# An antibody Fv against the ATP synthase epsilon chain

A glutamate lay on one of the target's strands, an acidic side chain among valines, serines and glutamines. In the starting antibody Fv, it was met by an arginine from each chain and by a heavy-chain tyrosine. The target was the ATP synthase epsilon chain from Planctomycetota.

Target sequence: MAQSKGIELVVVTPERQVLSQTVHSVVIPAHDGELGVLPGRASLMCELGIGQLRYSDAAGEHRLFIDGGFAQVHQNSVAVLTTRALSSGEITDDLIRGEESAESGAAARPAAQRQLAHRRVSVMRALRPTRR

Starting heavy and light chains: VH: QVQLVQSGAEVKKPGSSVKVSCKAFGGTISNLYLSWVRQAPGQGLEWMGRIIPLWGITNYAQKFQGRVTLIADKSTNTAYMELSSLRSEDTAVYYCAGVLLGRSWTGFDIWGQGTMVTVSS VL: DIQMTQSPSSLSASVGDRVTITCRASQGISDFLAWYQQKPEKAPKSLIYAADTLQSGVPSRFSGSGSGTDFTLTISSLQPEDFATYYCQQLSSVPRTFGGGTKVEIK

The two are predicted to dock like this:
Amino acid sequence: MAQSKGIELVVVTPERQVLSQTVHSVVIPAHDGELGVLPGRASLMCELGIGQLRYSDAAGEHRLFIDGGFAQVHQNSVAVLTTRALSSGEITDDLIRGEESAESGAAARPAAQRQLAHRRVSVMRALRPTRR
Amino acid sequence: QVQLVQSGAEVKKPGSSVKVSCKAFGGTISNLYLSWVRQAPGQGLEWMGRIIPLWGITNYAQKFQGRVTLIADKSTNTAYMELSSLRSEDTAVYYCAGVLLGRSWTGFDIWGQGTMVTVSS
Amino acid sequence: DIQMTQSPSSLSASVGDRVTITCRASQGISDFLAWYQQKPEKAPKSLIYAADTLQSGVPSRFSGSGSGTDFTLTISSLQPEDFATYYCQQLSSVPRTFGGGTKVEIK
């Protein structure tokens, strides 16, 4: 195919299908860095980190908090399977405080689990709507 | 080159279920996005839902949520649409329609011949 | 859900006429729009995708235009075999909604 205009993006959690939409571009928060998906890319599967899923459509750029999982890219189709996918508006002060409590109150937790809780707070704060 | 062949016409009583098959030839259903579209007599086209057989992911129009189930059986290369709690207004021709992966934004260029389902008391 | 409003619902025209059918989306769909032709007792046939791109084998008298919310299908010189009902469909989001259809009748 010389040129492809759309990518089918599907985002799923155990509870629901969060998103099913044709988009122009996707950036996946892979475990070891961000991965851009452009039309015509080869098939791949990757483990997701805690980060932002970014995508663009006719209305502009959009972002979702992604809490690990995996993604499969195949022929202009992207499936994201994650435990949580949250928009900016779904990230509340109470949710962040809950994550902060888990981070600081985890004296018995392995260090890796504390790092993940810290990462969740960091990404959630970056996605909060700015006051202004 | 991919062809979709549907099961034959059905006459059903209200409250029962129908299961329409859609078998692919000349290609595997794992390479398609498959949608179901119905058309009541004298009416327009109505999108019911889609299955992505590669991943088993389904989407349903809200009107049919809870009554429609889409299934893909890769071993027989056949998709199914099951519609339950049938009513007289479900009388329609039911089409399966598809497009190759990577081209989902181009619409449906592969259509089955349609299956007439008549619901009458 | 994105509603697709198609007009007119029907029209009568003579062989050789220029026919224009419009389709409006309730919100922006980029150019993710397809046009279909359906003849009586037949499955729909894809004519145009991405608003303006002809499917293989479709005569050049058919053309499409538009982006965003407003789209047009044009038949530059109507032929007897063009007697059919025409549908638009948006492919931006699920559900993949169709327009209500335009029946083109030969005078």

Residues were numbered sequentially along each chain, so that the glutamate was target Glu8. Every structure and outcome here came from a model's prediction, with nothing measured by experiment.

## The light-chain rim and heavy CDR-H2

The first candidate combined phenylalanine in place of heavy Arg103, threonine in place of light Phe32 and tryptophan in place of light Ala50. Arg103 had no lasting target contact, Phe32 rested against target Gly6, Thr22 and His24, and Ala50 grazed target Lys5. After these replacements, the binder was predicted to bind far more loosely, and the starting design remained the running best. No reliable complex emerged. Losing the ring at light 32 may have mattered, but the three effects could not be separated.

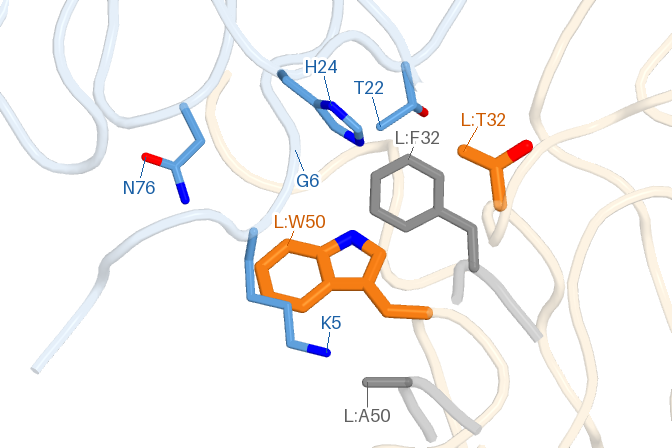
Threonine at light 32 and tryptophan at light 50 near target Lys5, Gly6, Thr22 and His24, with old side chains gray, new ones orange and target residues blue. Throughout, dashed lines are the polar contacts of just the one model drawn; the description keeps to bonds found in a majority of the models.

Next came phenylalanine in place of heavy Leu54, which only brushed target His74. When this was modeled, the complex was essentially unaffected, and the leucine stayed. The new ring lay against His74, but that contact apparently added too little to matter.

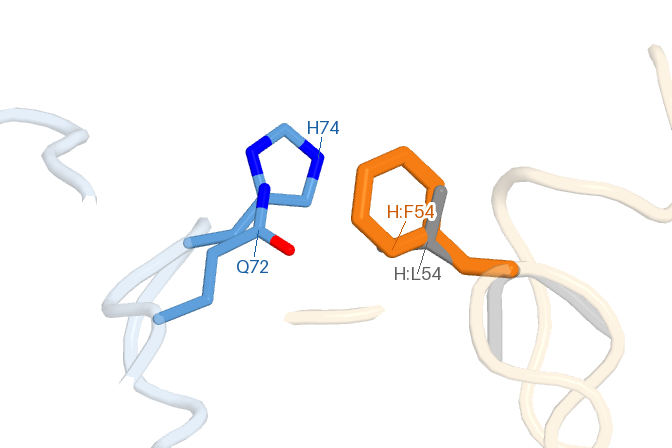
Phenylalanine in place of heavy Leu54, beside target Gln72 and His74.

Another candidate put leucine in place of light Ala50, at the edge of target Lys5. Under this variant, interaction with the target was predicted to be disfavored, so the alanine was kept. Leucine reached Lys5 no better. The contacts did not explain the loss, though the position may have had little room for bulk.

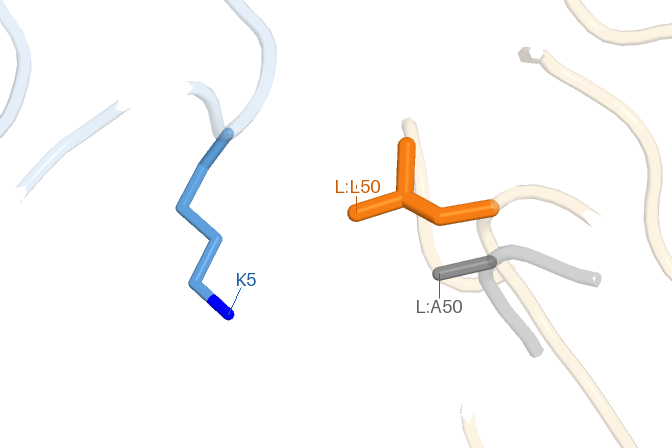
Leucine in place of light Ala50, near target Lys5.

Three heavy-chain replacements followed together: isoleucine in place of Trp55, isoleucine in place of Leu101 and leucine in place of Phe108. Trp55 hydrogen-bonded to target Gln72 and covered Gln72, Ser77, Val78 and Ala79. Leu101 skimmed target His74, Gln75 and Ser77, while Phe108 made no consistent contact. This variant showed much poorer predicted binding and was dropped. The model could not place it with confidence. Trp55 was the natural suspect, since isoleucine has neither its broad face nor its hydrogen-bond donor, but it was not changed alone.

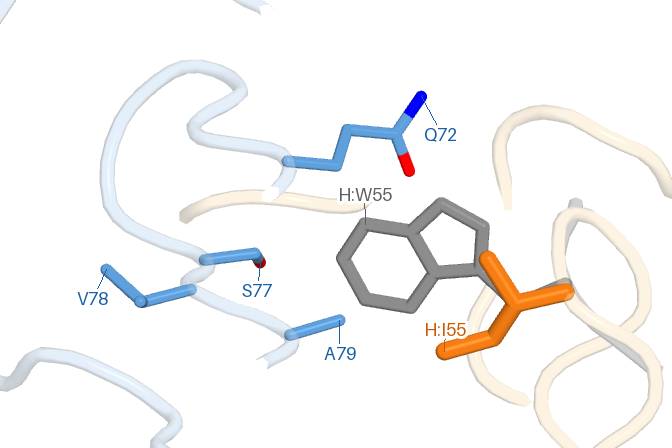
Isoleucine in place of heavy Trp55, with target Gln72, Ser77, Val78 and Ala79.

## Around target Glu8 and Thr22

Alanine went in place of light Leu91, whose backbone hydrogen-bonded to target Thr22. After this replacement, the binder was predicted to bind more loosely, and the running best stood. The backbone bond survived and heavy Ser104 settled against target Glu8, so no lost contact accounted for the result. The leucine may have supported the antibody's own loops.

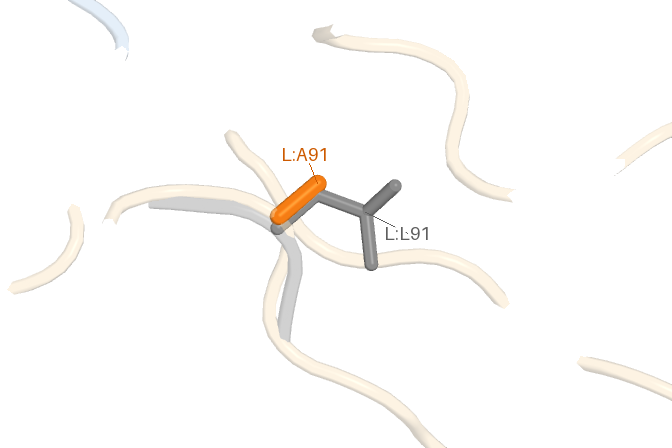
Alanine in place of light Leu91, with no target residue close enough to be drawn.

The next replacement was leucine in place of heavy Arg50, which formed a salt bridge with target Glu8 and a hydrogen bond to target Ser20. When it was modeled, the complex was severely destabilized, and the arginine was retained. No dependable binding arrangement was found. Leucine offers neither charge nor side-chain hydrogen bonds, and probably suited this polar patch badly.

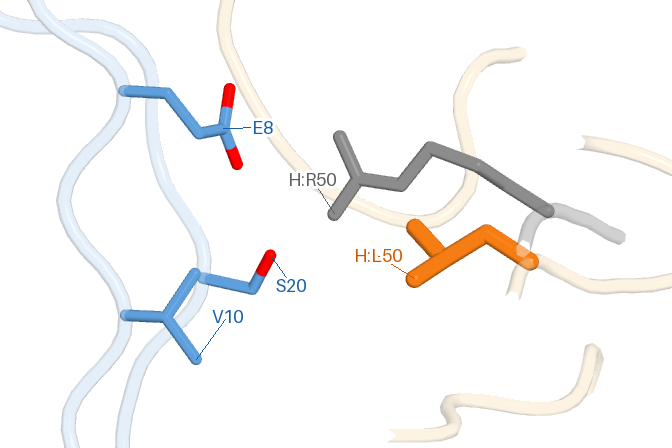
Leucine in place of heavy Arg50, facing target Glu8, Val10 and Ser20.

Tryptophan was then tried in place of light Phe32, the ring over target Gly6, Thr22 and His24. Under this variant, interaction with the target was predicted to be favored, and it became the running best. Trp32 kept those contacts, extended to target Val23 and Ala58, and hydrogen-bonded to the backbone of target Ser4. Light Ser30 also came to rest on Ala58. Glycine leaves its backbone exposed to a flat ring, and the larger indole probably covered this surface better while adding a donor that phenylalanine lacks.

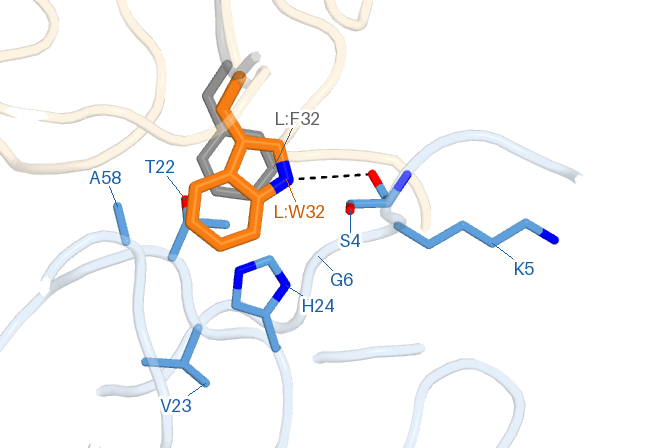
Tryptophan in place of light Phe32, among target Ser4, Gly6, Thr22, Val23, His24 and Ala58.

## The heavy loops and the target's N-terminal stretch

Phenylalanine in place of heavy Leu54 returned on the Trp32 background, where the leucine already leaned on target His74. The variant showed about the same predicted binding and was not adopted. Phenylalanine held the same contact, heavy Ser104 met target Glu8, and light Val94 made a backbone hydrogen bond with target Ser20. Either hydrophobic side chain seemed adequate beside His74.

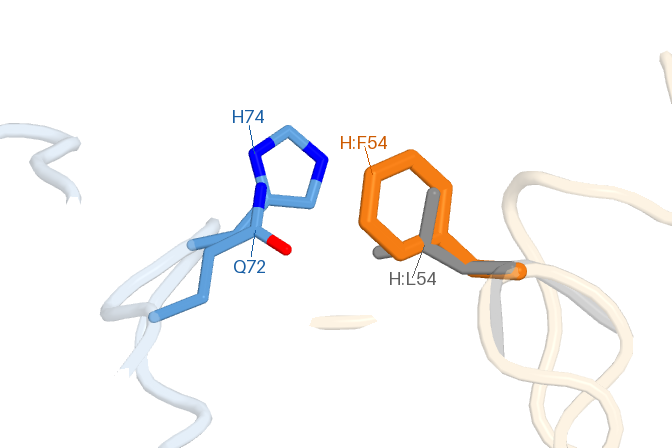
Phenylalanine in place of heavy Leu54 on the Trp32 background, near target Gln72 and His74.

Aspartate was put in place of heavy Asn31, which had no regular partner on the target. After this replacement, the binder was expected to bind about as before, and the asparagine stayed. Aspartate found no partner either, although heavy Ile57 picked up target Val12. The added charge was presumably too far from the target to count.

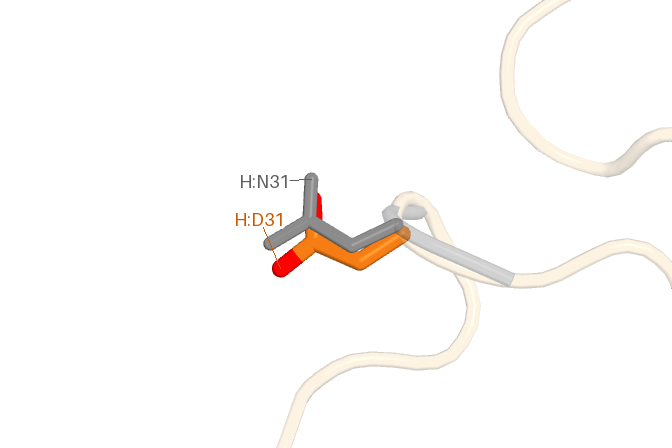
Aspartate in place of heavy Asn31, with no target residue within drawing range.

The following candidate had glutamate in place of heavy Trp105, which lay across target Lys5 and Gly6 and hydrogen-bonded to the Gly6 backbone. When it was modeled, the complex was strongly destabilized, and the candidate was set aside. Its placement on the target was uncertain. A nearby lysine might seem to invite an acid, but this spot more likely needed the indole's flat surface and donor. Glutamate may also have been repelled by target Glu8.

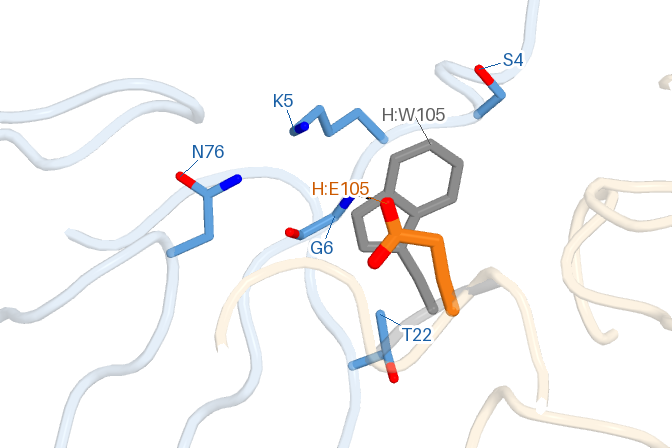
Glutamate in place of heavy Trp105, near target Ser4, Lys5, Gly6 and Asn76.

One light-chain candidate combined tyrosine in place of Asp31 with glutamine in place of both Asp52 and Thr53. Asp31, salt-bridged to target Lys5 at the start, only grazed target Gln3 and Ser4 in the running best. Asp52 hydrogen-bonded to Gln3, and Thr53 just reached it. Under this variant, interaction was predicted to be heavily disfavored, and none of it was kept.

Tyr31 lay against target Gln3 and His24 and hydrogen-bonded to Ser4, while light Ser30 gained a bond to His24. However, Gln52 touched Gln3 without the old hydrogen bond, Gln53 stayed marginal, and light Trp32 lost target Val23. Removing two acids near Lys5 or disturbing Trp32 may have outweighed the gains, with no single replacement clearly responsible.

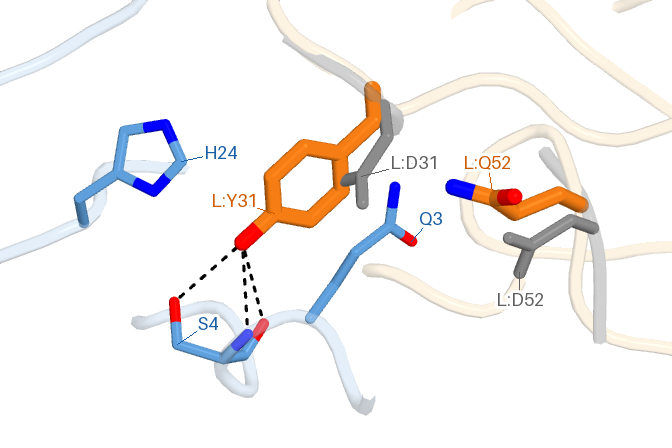
Tyrosine in place of light Asp31 and glutamine in place of light Asp52, with target Gln3, Ser4 and His24.

Asparagine then went in place of heavy Ser104, which made only glancing contact with target Glu8. The variant showed poorer predicted binding, so the serine remained. Asn104 both pressed against Glu8 and hydrogen-bonded to it, which left the loss unexplained by contacts. The larger side chain may have crowded an already well-surrounded glutamate.

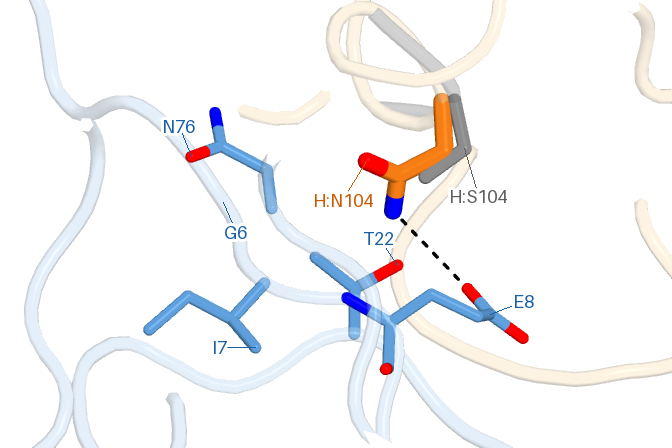
Asparagine in place of heavy Ser104, near target Gly6, Glu8, Thr22 and Asn76.

## The outer strands and edges of the site

Tyrosine was tried in place of light Ser93, which lightly touched target Ser20 and Gln21. After this replacement, the binder was predicted to bind more tightly, and the candidate became the running best. Tyr93 lay against Gln21, heavy Leu101 closed on target Gln75, and light Asp31 hydrogen-bonded to target Ser4. The ring probably covered a stretch of glutamine side chain that serine was too short to reach.

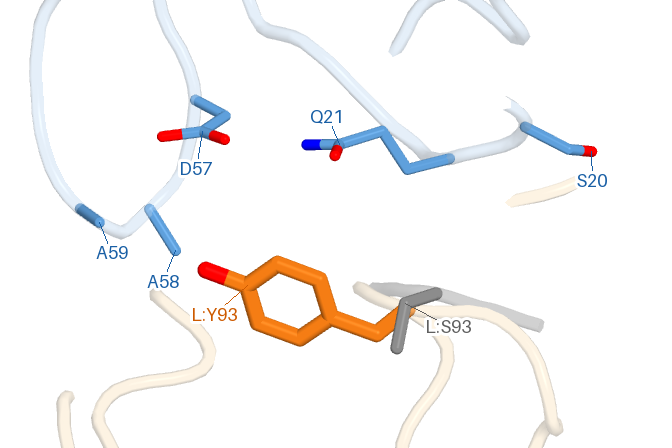
Tyrosine in place of light Ser93, with target Ser20, Gln21 and the Asp57 to Ala59 loop.

The next candidate carried phenylalanine in place of both heavy Leu54 and heavy Ile57, plus lysine in place of light Gly28. Leu54 brushed target His74, Ile57 sat on target Val10, and Gly28 skirted target Ala58. When these were modeled, the complex was stabilized, and all three entered the running best.

Phe54 met His74, Phe57 spread over target Val10, Val12 and Ala79, and Lys28 rested on Ala58. Heavy Trp55 exchanged target Val78 for His74. Fuller coverage of the hydrophobic patch by Phe57 was a plausible cause, as Phe54 alone had twice made little difference. Still, neither Phe57 nor Lys28 was tested separately.

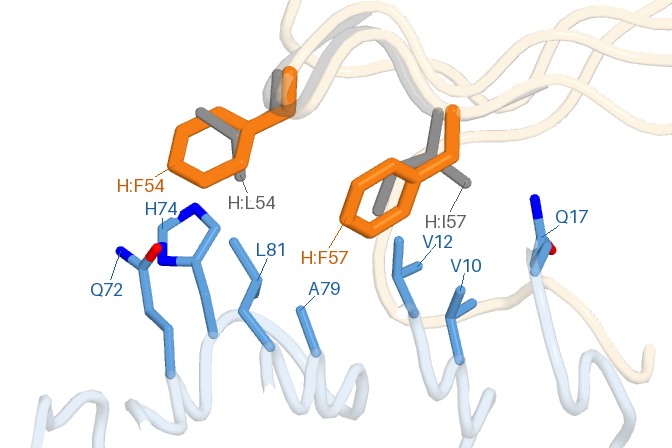
Phenylalanines in place of heavy Ile57 and Leu54, over target Val10, Val12, His74 and Ala79.

Histidine in place of heavy Tyr33 was combined with two light-chain reversions, phenylalanine in place of Trp32 and serine in place of Tyr93. Tyr33 lay against target Glu8 and hydrogen-bonded to target Ser77. Trp32 held the Ser4 backbone and the surface around Gly6, and Tyr93 covered Gln21. Under this variant, interaction was predicted to be disfavored, and the running best was unchanged.

His33 scarcely reached Glu8 and missed Ser77, Phe32 gave up Ser4 and Val23, and Ser93 only grazed its neighbors on the target. Heavy Asn59 and light Val94 lost their contacts with target Ser20, and heavy Leu101 lost Gln75. Undoing two earlier gains could have explained the decline, so the histidine's own effect remained unknown.

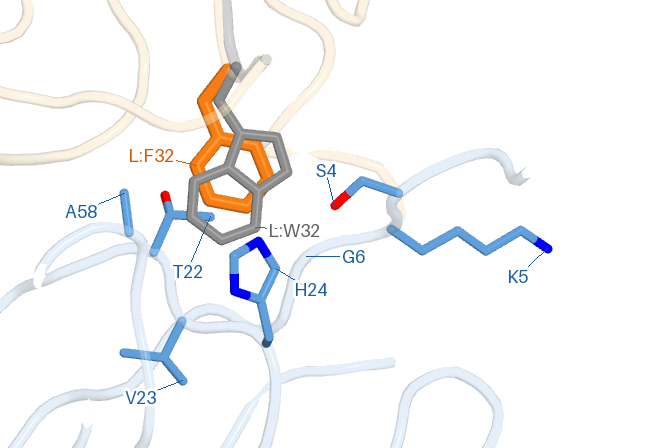
Phenylalanine in place of light Trp32, near target Ser4, Gly6, Thr22, Val23 and His24.

Leucine was put in place of light Tyr49, a framework residue with no persistent target contact. The variant showed essentially unchanged predicted binding and was not carried forward. Leu49 just reached target Gln3. In the heavy chain, Asn31 gained a hydrogen bond to target Gln75, Arg50 gained one to Gln17, and Leu101 met Ser77. Meanwhile, Tyr33 lost its bond to Ser77, Asn59 its bond to Gln17, and Arg50 its salt bridge with Glu8. These distant shifts may have offset one another or reflected variation between models.

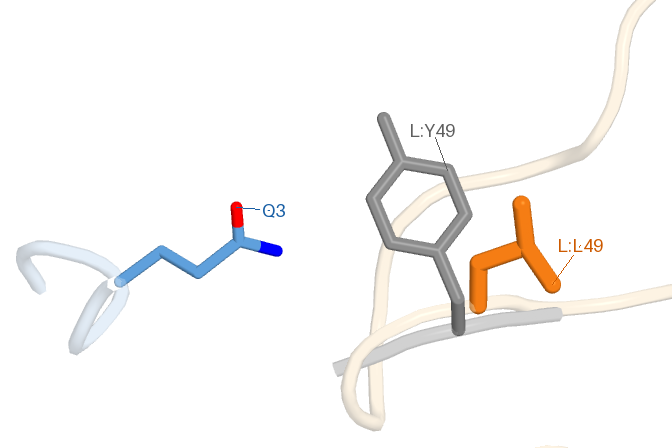
Leucine in place of light Tyr49, near target Gln3.

## The whole interface

The best design overall carried heavy Phe54 and Phe57 with light Lys28, Trp32 and Tyr93. Its interface was modeled with confidence, and it was predicted to bind far better than the starting design.

Final heavy and light chains: VH: QVQLVQSGAEVKKPGSSVKVSCKAFGGTISNLYLSWVRQAPGQGLEWMGRIIPFWGFTNYAQKFQGRVTLIADKSTNTAYMELSSLRSEDTAVYYCAGVLLGRSWTGFDIWGQGTMVTVSS VL: DIQMTQSPSSLSASVGDRVTITCRASQKISDWLAWYQQKPEKAPKSLIYAADTLQSGVPSRFSGSGSGTDFTLTISSLQPEDFATYYCQQLSYVPRTFGGGTKVEIK

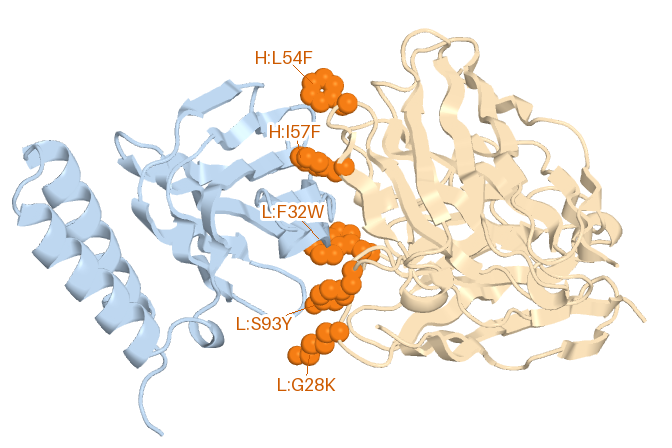
The final complex, with the target pale blue, the binder pale orange and the side chains that differ from the start as orange spheres.

The predictions favored a polar center ringed by aromatic side chains. Target Glu8 was met by heavy Arg50 and light Arg96, with heavy Tyr33 and a small heavy Ser104 alongside. Backbone hydrogen bonds tied light Leu91 and Ser92 to target Thr22, and heavy Gly102 to target Gln75 and Asn76.

Around that center, the models preferred tryptophan at light 32 and heavy 105, where flat rings with donors suited the backbone from target Ser4 to Gly6, and tyrosine at light 93 against Gln21. Heavy Trp55 and Phe57 covered the strands bearing target Gln72, Ala79, Val10 and Val12, although their support, like that for light Lys28, came from combined replacements. Heavy 54 accepted leucine or phenylalanine.

The predictions argued against leucine at heavy 50, glutamate at heavy 105, added bulk at heavy 104 or light 50, and trimming light Leu91 to alanine. They also disfavored the joint replacement of light Asp31, Asp52 and Thr53, where extra contacts came with much weaker predicted binding.